The binder covers a mostly helical surface of a metal-dependent transcriptional regulator from Haloarculaceae, where nonpolar side chains lie among charged ones. Nothing here is measured in a lab: both the structures and the outcomes are computed predictions.

The target: MSPPSRPGVNSTRWSIGVTASVARPAGRSSTGAPMSKSTLDADDRPVSPGEGRYLCGILDRQLRSDPPISNGALADSLGVSAASVTEMVEAFADRGFVAYTPYEGVELTDRGERIAREILWRRCTVEQYFERHLDVEMAVQRAYRVGRSLPAAAIEAMHGEIDRTCQTACEATTASDCPTLAP

The starting design, a 71-residue minibinder: MTPSEVQAQLNQLIIQAIRFGAAMRRGEMSDEARERKREAIKERLERLFEYAPDKQDDLDEEFEILQALLS

Modelled complex:
Amino acid sequence: MSPPSRPGVNSTRWSIGVTASVARPAGRSSTGAPMSKSTLDADDRPVSPGEGRYLCGILDRQLRSDPPISNGALADSLGVSAASVTEMVEAFADRGFVAYTPYEGVELTDRGERIAREILWRRCTVEQYFERHLDVEMAVQRAYRVGRSLPAAAIEAMHGEIDRTCQTACEATTASDCPTLAP
Amino acid sequence: MTPSEVQAQLNQLIIQAIRFGAAMRRGEMSDEARERKREAIKERLERLFEYAPDKQDDLDEEFEILQALLS
């Protein structure tokens, strides 16, 4: 038996860039194991990779302009429908992650901001580690998923191998402070 | 072995592989120690596949990460 025998995998080091969202929907439900005592377990269920992408999207917009962030601006930046944004921000409001006012927009609460900054830090760490040491550029959705699925110890080990100043959470005060957020 | 137990062990191997790569980059291992450690991690990965009937589909991402780390 040979682990490297996956199809098309003479580029295994490169195939990590294949969209992970198509690979295994079932694997998401079984990876609900606790990631740590971090802010990510603030209510009854963990933040999914998709939810994390939205939270980090709100943070990104707040680092570029004053809140509240309109649902339209968020939809445009995330490449999703306005209806999807509305459903997600309403769910976030119910969970205490955002303050949401229909027709005005959304703003992260202190709790939502802490969660977003940890998720972004994990995503940033994974992206930089793979680019720096594995010469792999990750799709954004895959980076969020990997950052959420790997244990804290793995993320910390990756972080020790990159040149970043943020130690445990994203510390950006503007979007240009973070390579993950900068265009 | 359950799928969550397989995932937990695979995550531990990923941590070991990251630390192995760091030690290699710092020149902290002889050639023999490097090859021995790489083979030990690969052997453990192979045993994990034996315990997980649907392992390829359910663990594809973690498997690809570990293979990239070992290459």

The binder's helix 1 lays I14, I15 and I18 against the target's Y129, L150, A153, A154, A157 and M158, while its R25 and R26 form salt bridges with the target's E161. From helix 3, I65 and L69 meet the target's Y129, F130 and V146, and E61 and E64 pair with target R142. Every swap below is in the binder.

## Trial 1

What happens with I15→M in helix 1, R26→A at its end, and D58→E and L59→Y in helix 3? The set ranks worse than the start. M15 covers the target's A153 and A154 as isoleucine does, but A26 gives up the salt bridge to target E161. E58 and Y59 only graze the target. The binder shifts: R25 gains a hydrogen bond to target Y129, while I18 and E61 lose packing. The missing charge pair may contribute, though it is not tested alone.

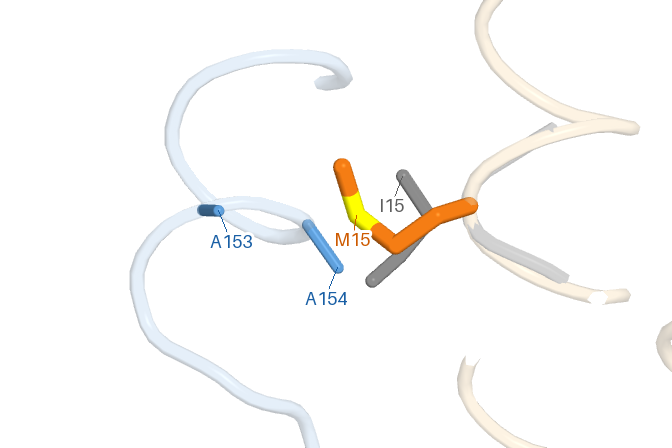
I15→M beside target A153 and A154, with the old side chain gray, the new one orange and target residues blue. Here and below, any dashes link polar atoms that lie close in one sampled model; a bond that most other predictions lack is treated as absent in the text.

## Trial 2

How does the design respond to I14→E in helix 1 and F63→L in helix 3? The pair is predicted to be very damaging, leaving no reliable binding pose. I14 rests on the target's L150, so glutamate plausibly puts a charge where a nonpolar surface fits. F63 has no steady target contact, but could matter to the binder's own fold.

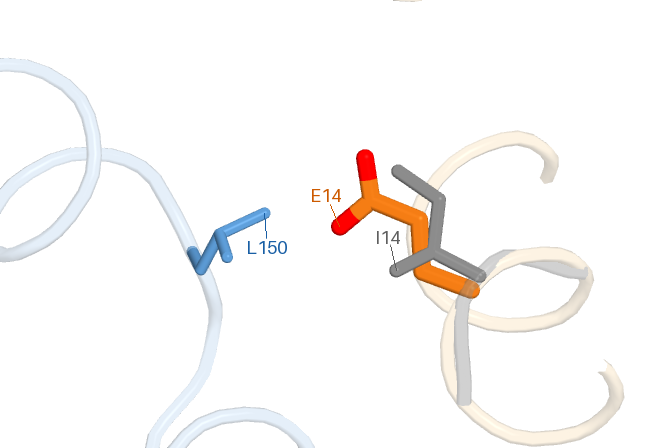
I14→E near target L150, with the variant overlaid on the earlier pose.

## Trial 3

What follows from A22→V in helix 1 with D57→A, D58→R and L59→A in helix 3? The calculation strongly disfavors them and cannot place the binder with confidence. Only A22 has a steady target contact beforehand, against E161. Branched valine may crowd that spot and suits a helix less well than alanine, though the other swaps could also be responsible.

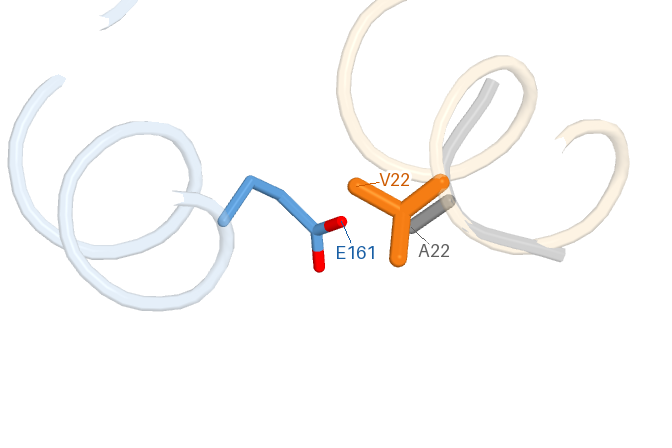
A22→V near target E161, with the variant overlaid on the earlier pose.

## Trial 4

What is the effect of G21→R in helix 1 and E64→S in helix 3? The predicted effect is positive, and both are carried into the new best design so far. Where glycine makes no steady contact, R21 reaches out to hydrogen-bond with the backbone of target H133. S64 gives up the salt bridge to target R142, and in the shifted pose L69 adds packing on target L134. The new contacts, perhaps with a steadier helix once glycine is gone, seem to outweigh the lost bridge.

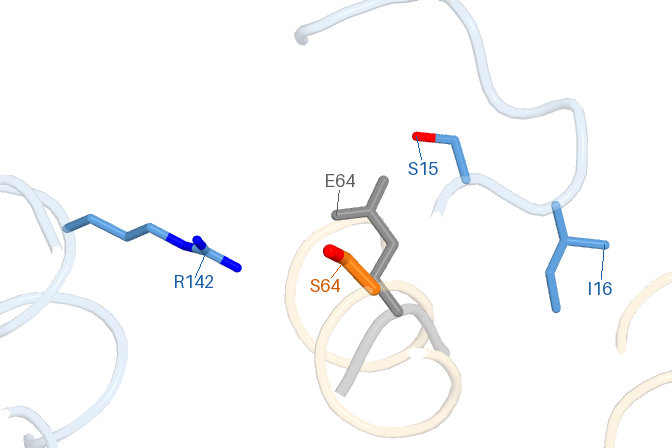
E64→S with target S15, I16 and R142.

## Trial 5

How do A22→R in helix 1 and L59→E, D60→E and L70→I in helix 3 fare? They rank far worse than the best design so far. Arginine might seem a natural partner for target E161, which A22 touches, yet the binder adopts a different pose in which none of the four new residues holds a target contact. A long side chain may not fit at position 22.

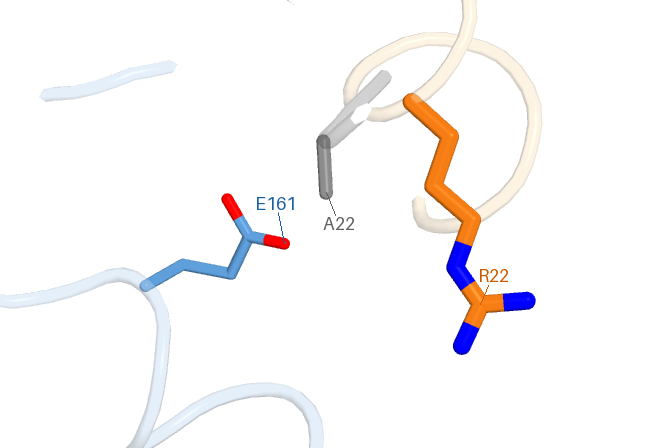
A22→R with target E161.

## Trial 6

What comes of I18→F and R26→N in helix 1, Q67→H in helix 3 and S71→F at the tail? The combination is computed to be highly unfavorable, with no dependable pose. I18 nestles among the target's Y129, A154, A157 and M158, where a rigid ring may be too bulky. Asparagine also cannot reproduce the salt bridge from R26 to target E161. Positions 67 and 71 have no steady contacts to lose.

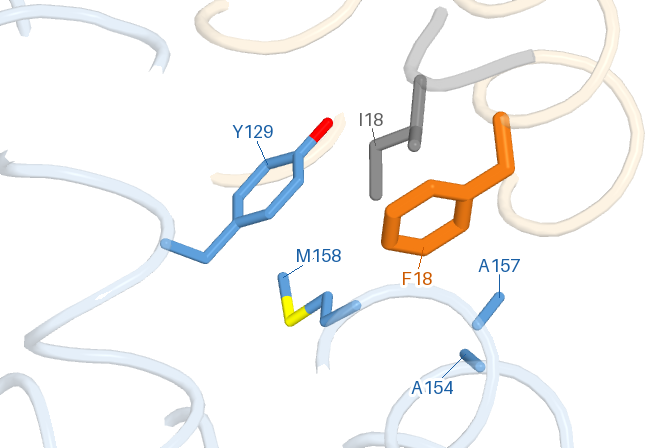
I18→F with target Y129, A154, A157 and M158.

## Trial 7

Where do R21→S in helix 1, D57→M and S64→Q in helix 3, and S71→Y at the tail leave the design? They leave it ranking much worse. Short S21 loses the hydrogen bond to the backbone of target H133. As the pose shifts, R25 takes over that bond but loses its salt bridge to target E161, and I18 leaves target Y129. Q64 gains a hydrogen bond to target R142, while M57 and Y71 make no steady contact. This is consistent with arginine being useful at 21, without isolating it.

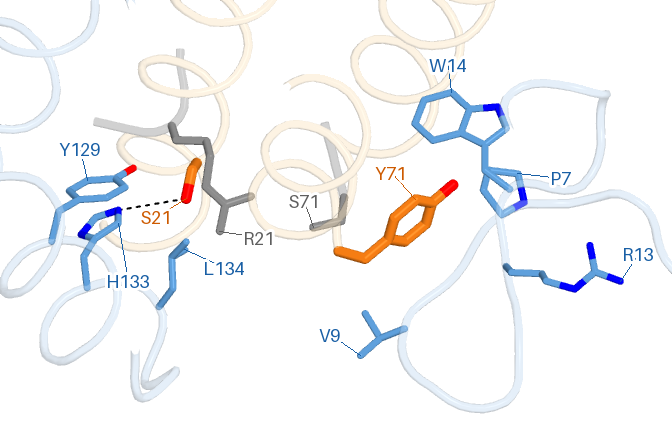
R21→S and S71→Y with target P7, V9, R13, W14, Y129, H133 and L134.

## Trial 8

What about A22→L in helix 1 with A68→M in helix 3? This pair is disfavored by the calculation. The binder sits differently, with position 22 moving from target E161 to H133 and L134. M68 lies against target V136 and R142, whereas alanine only brushes L134. Both larger side chains find partners, but apparently at the cost of the earlier fit.

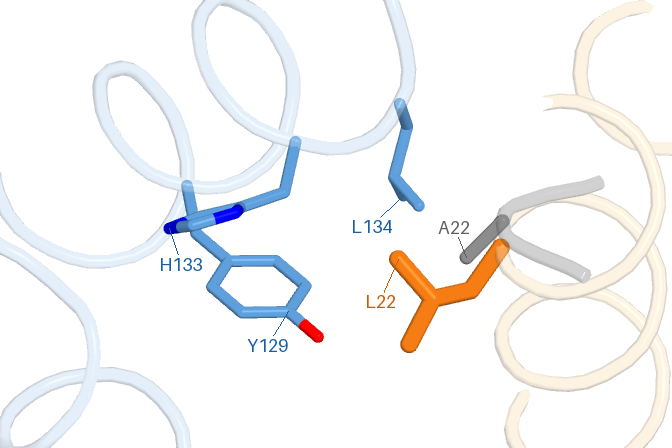
A22→L with target Y129, H133 and L134, the old binder overlaid on the new pose.

## Trial 9

How does helix 3 take E62→L and L69→P? The predicted effect is strongly negative, and no trustworthy pose emerges. E62 has only a glancing contact with target S149, but L69 packs against target Y129 and L134. Proline removes that nonpolar reach and lacks the backbone NH a helix needs, making it the likelier cause.

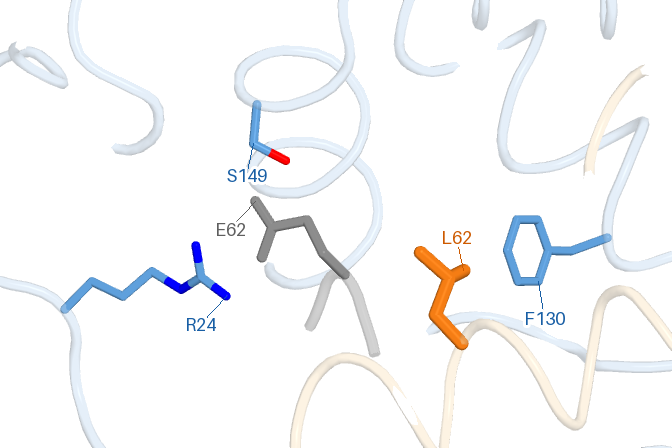
E62→L with target R24, F130 and S149, the variant overlaid on the earlier pose.

## Trial 10

What do I14→V and A22→I, both in helix 1, do together? They are predicted to be severely damaging, and the binder's placement becomes uncertain. Valine shortens the side chain that meets target L150 in the starting design, while isoleucine adds branched bulk against target E161. Either could upset the seating of the helix, even though both remain nonpolar.

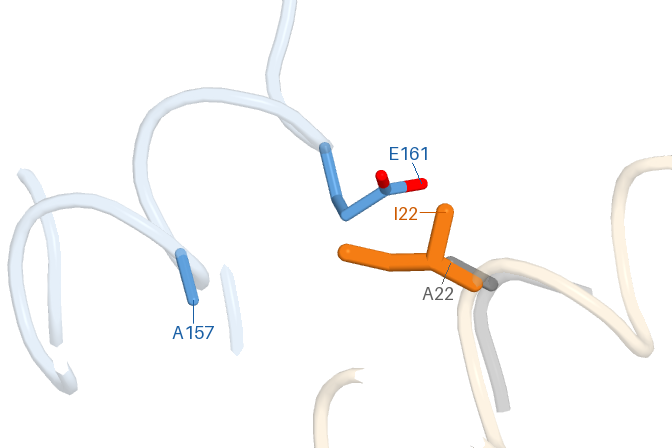
A22→I with target A157 and E161, the variant overlaid on the earlier pose.

## Trial 11

What results from A22→E in helix 1, L45→M in helix 2, and Q67→M and L70→M in helix 3? The variant ranks worse. E22 hydrogen-bonds to target Y129 and H133, but brings its negative charge close to target E161. The pose shifts, costing R21 its backbone hydrogen bond, R25 its salt bridge and I18 its contact with target Y129. Gains by S64, M67 and L69, on target R142, P3 and F130 respectively, apparently do not compensate. M45 and M70 make no steady contact.

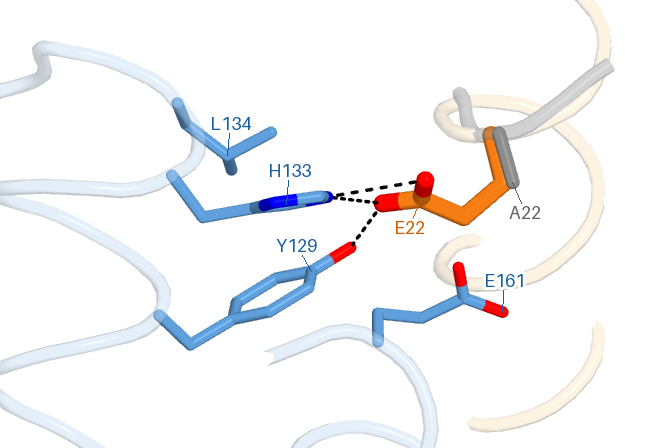
A22→E with target Y129, H133, L134 and E161, the old binder overlaid on the new pose.

## Trial 12

How do L45→W in helix 2 and E62→Q in helix 3 compare? They are predicted to be tolerated, ranking about the same, and are not carried forward. Unlike leucine, the large W45 reaches the target's R13 and W14, while Q62 merely skims target S149 and L150. The binder shifts and L69 loses target L134, so gain and loss may cancel.

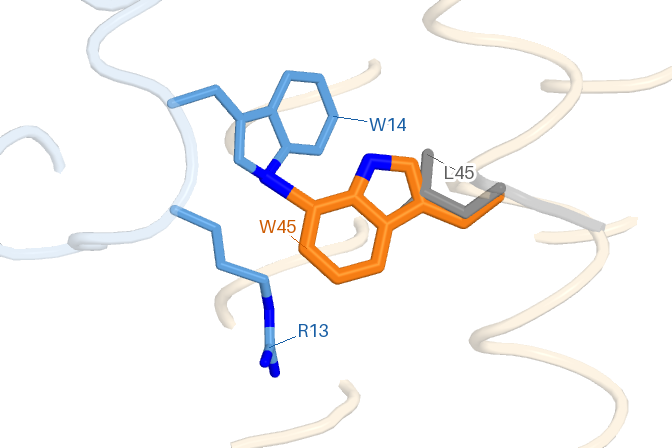
L45→W with target R13 and W14, the old binder overlaid on the new pose.

## Trial 13

What happens when helix 3 receives E62→R, Q67→I, A68→H and L70→M? The set is computed to be favorable, and all four enter the best design so far. Where glutamate only grazes target S149, R62 hydrogen-bonds to both its side chain and its backbone, and lies against target L150. Arginine suits such a spot, having a nonpolar stem and a tip rich in hydrogen-bond donors. In the shifted pose, the H68 ring packs on target F130, while I67 and M70 make no steady contact. R62 and H68 are thus the likely contributors, though neither is isolated.

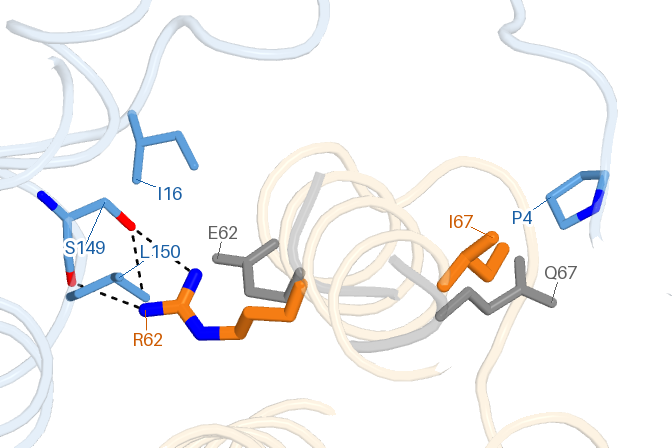
E62→R and Q67→I with target P4, I16, S149 and L150, the old binder overlaid on the new pose.

## Trial 14

What is the result of I14→K and I18→V in helix 1 with I65→L and L69→M in helix 3? The design ranks far worse and has no convincing pose. Lysine brings charge near target L150, and valine shortens the reach toward target Y129, A157 and M158. The other swaps reshape the side chains covering target F130, V146 and L150 (I65), and Y129 and L134 (L69). With so much of the nonpolar interface altered, no single cause can be picked out.

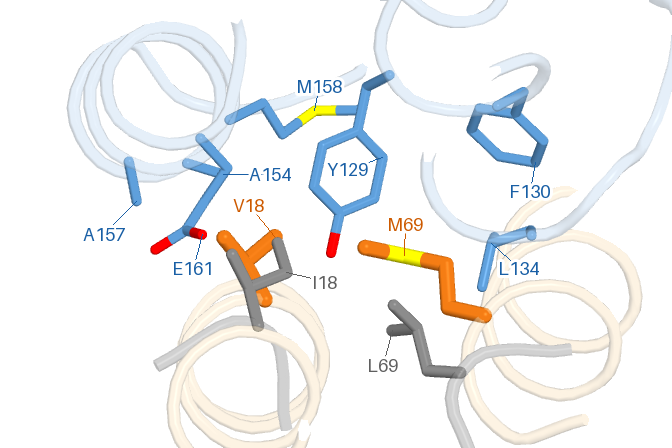
I18→V and L69→M with target Y129, F130, L134, A154, A157, M158 and E161.

## Trial 15

How do I18→Y in helix 1 and D60→Y in helix 3 turn out? The calculation heavily disfavors them, again without settling on a pose. Tyrosine puts a ring and a hydroxyl where I18 fits against target Y129, A157 and M158. It also removes the salt bridge that D60 now makes with target R13. The outcome echoes the other variants at 18, suggesting a shape-sensitive site.

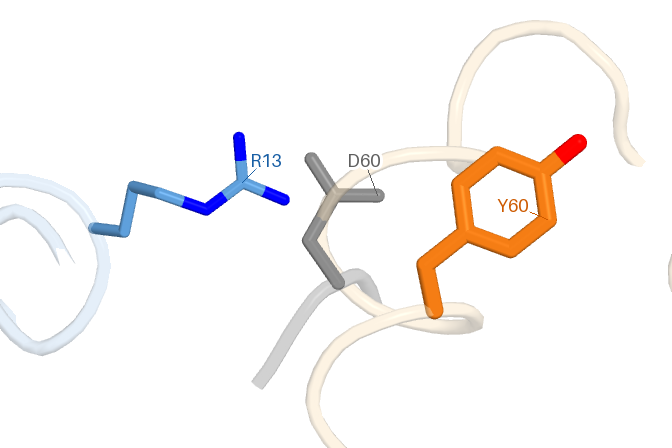
D60→Y near target R13, with the variant overlaid on the earlier pose.

## Trial 16

What follows from R25→L in helix 1 and R62→A in helix 3? The predicted effect is large and negative. L25 still packs against target H133 but cannot form the salt bridge to target E161. A62 loses both the hydrogen bonding to target S149 and the contact with target L150, and the pose shifts. Nonpolar packing alone seems a poor substitute for what these arginines supply.

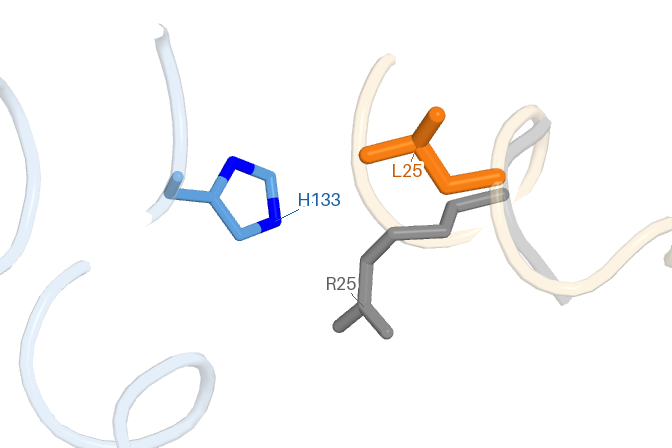
R25→L with target H133, the old binder overlaid on the new pose.

## What the predictions favor

The best design overall comes from trial 13 and carries G21→R, E62→R, E64→S, Q67→I, A68→H and L70→M. It ranks far better than the start, with a confidently predicted interface.

Its sequence: MTPSEVQAQLNQLIIQAIRFRAAMRRGEMSDEARERKREAIKERLERLFEYAPDKQDDLDERFSILIHLMS

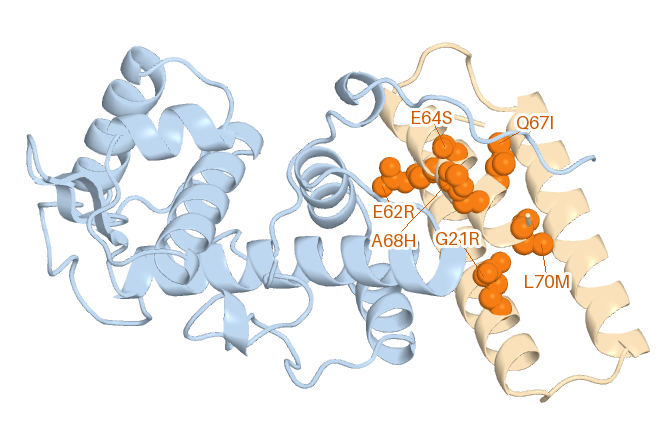
The whole final complex, with the target pale blue, the binder pale orange and side chains that differ from the start as orange spheres.

The predictions favor a nonpolar center: binder I15 on target A153 and A154, I18 on Y129, A157 and M158, I65 on F130, V146 and L150, and L69 on Y129 and L134. Around it they favor arginines, with binder R21 reaching the backbone of target H133, R62 reaching S149, and R25 and R26 pairing with E161. Binder H68 adds a ring against target F130, and D60 an acid opposite target R13. A salt bridge from position 64 appears dispensable.

They also favor keeping isoleucine at binder positions 14 and 18 and small alanine at 22, since every variant that replaces one of these ranks worse, though always alongside other swaps. The changes to avoid, on this computed evidence, are charge at 14, rings or a shorter side chain at 18, bulk or an acid at 22, proline at 69, and loss of the arginines that border the nonpolar center.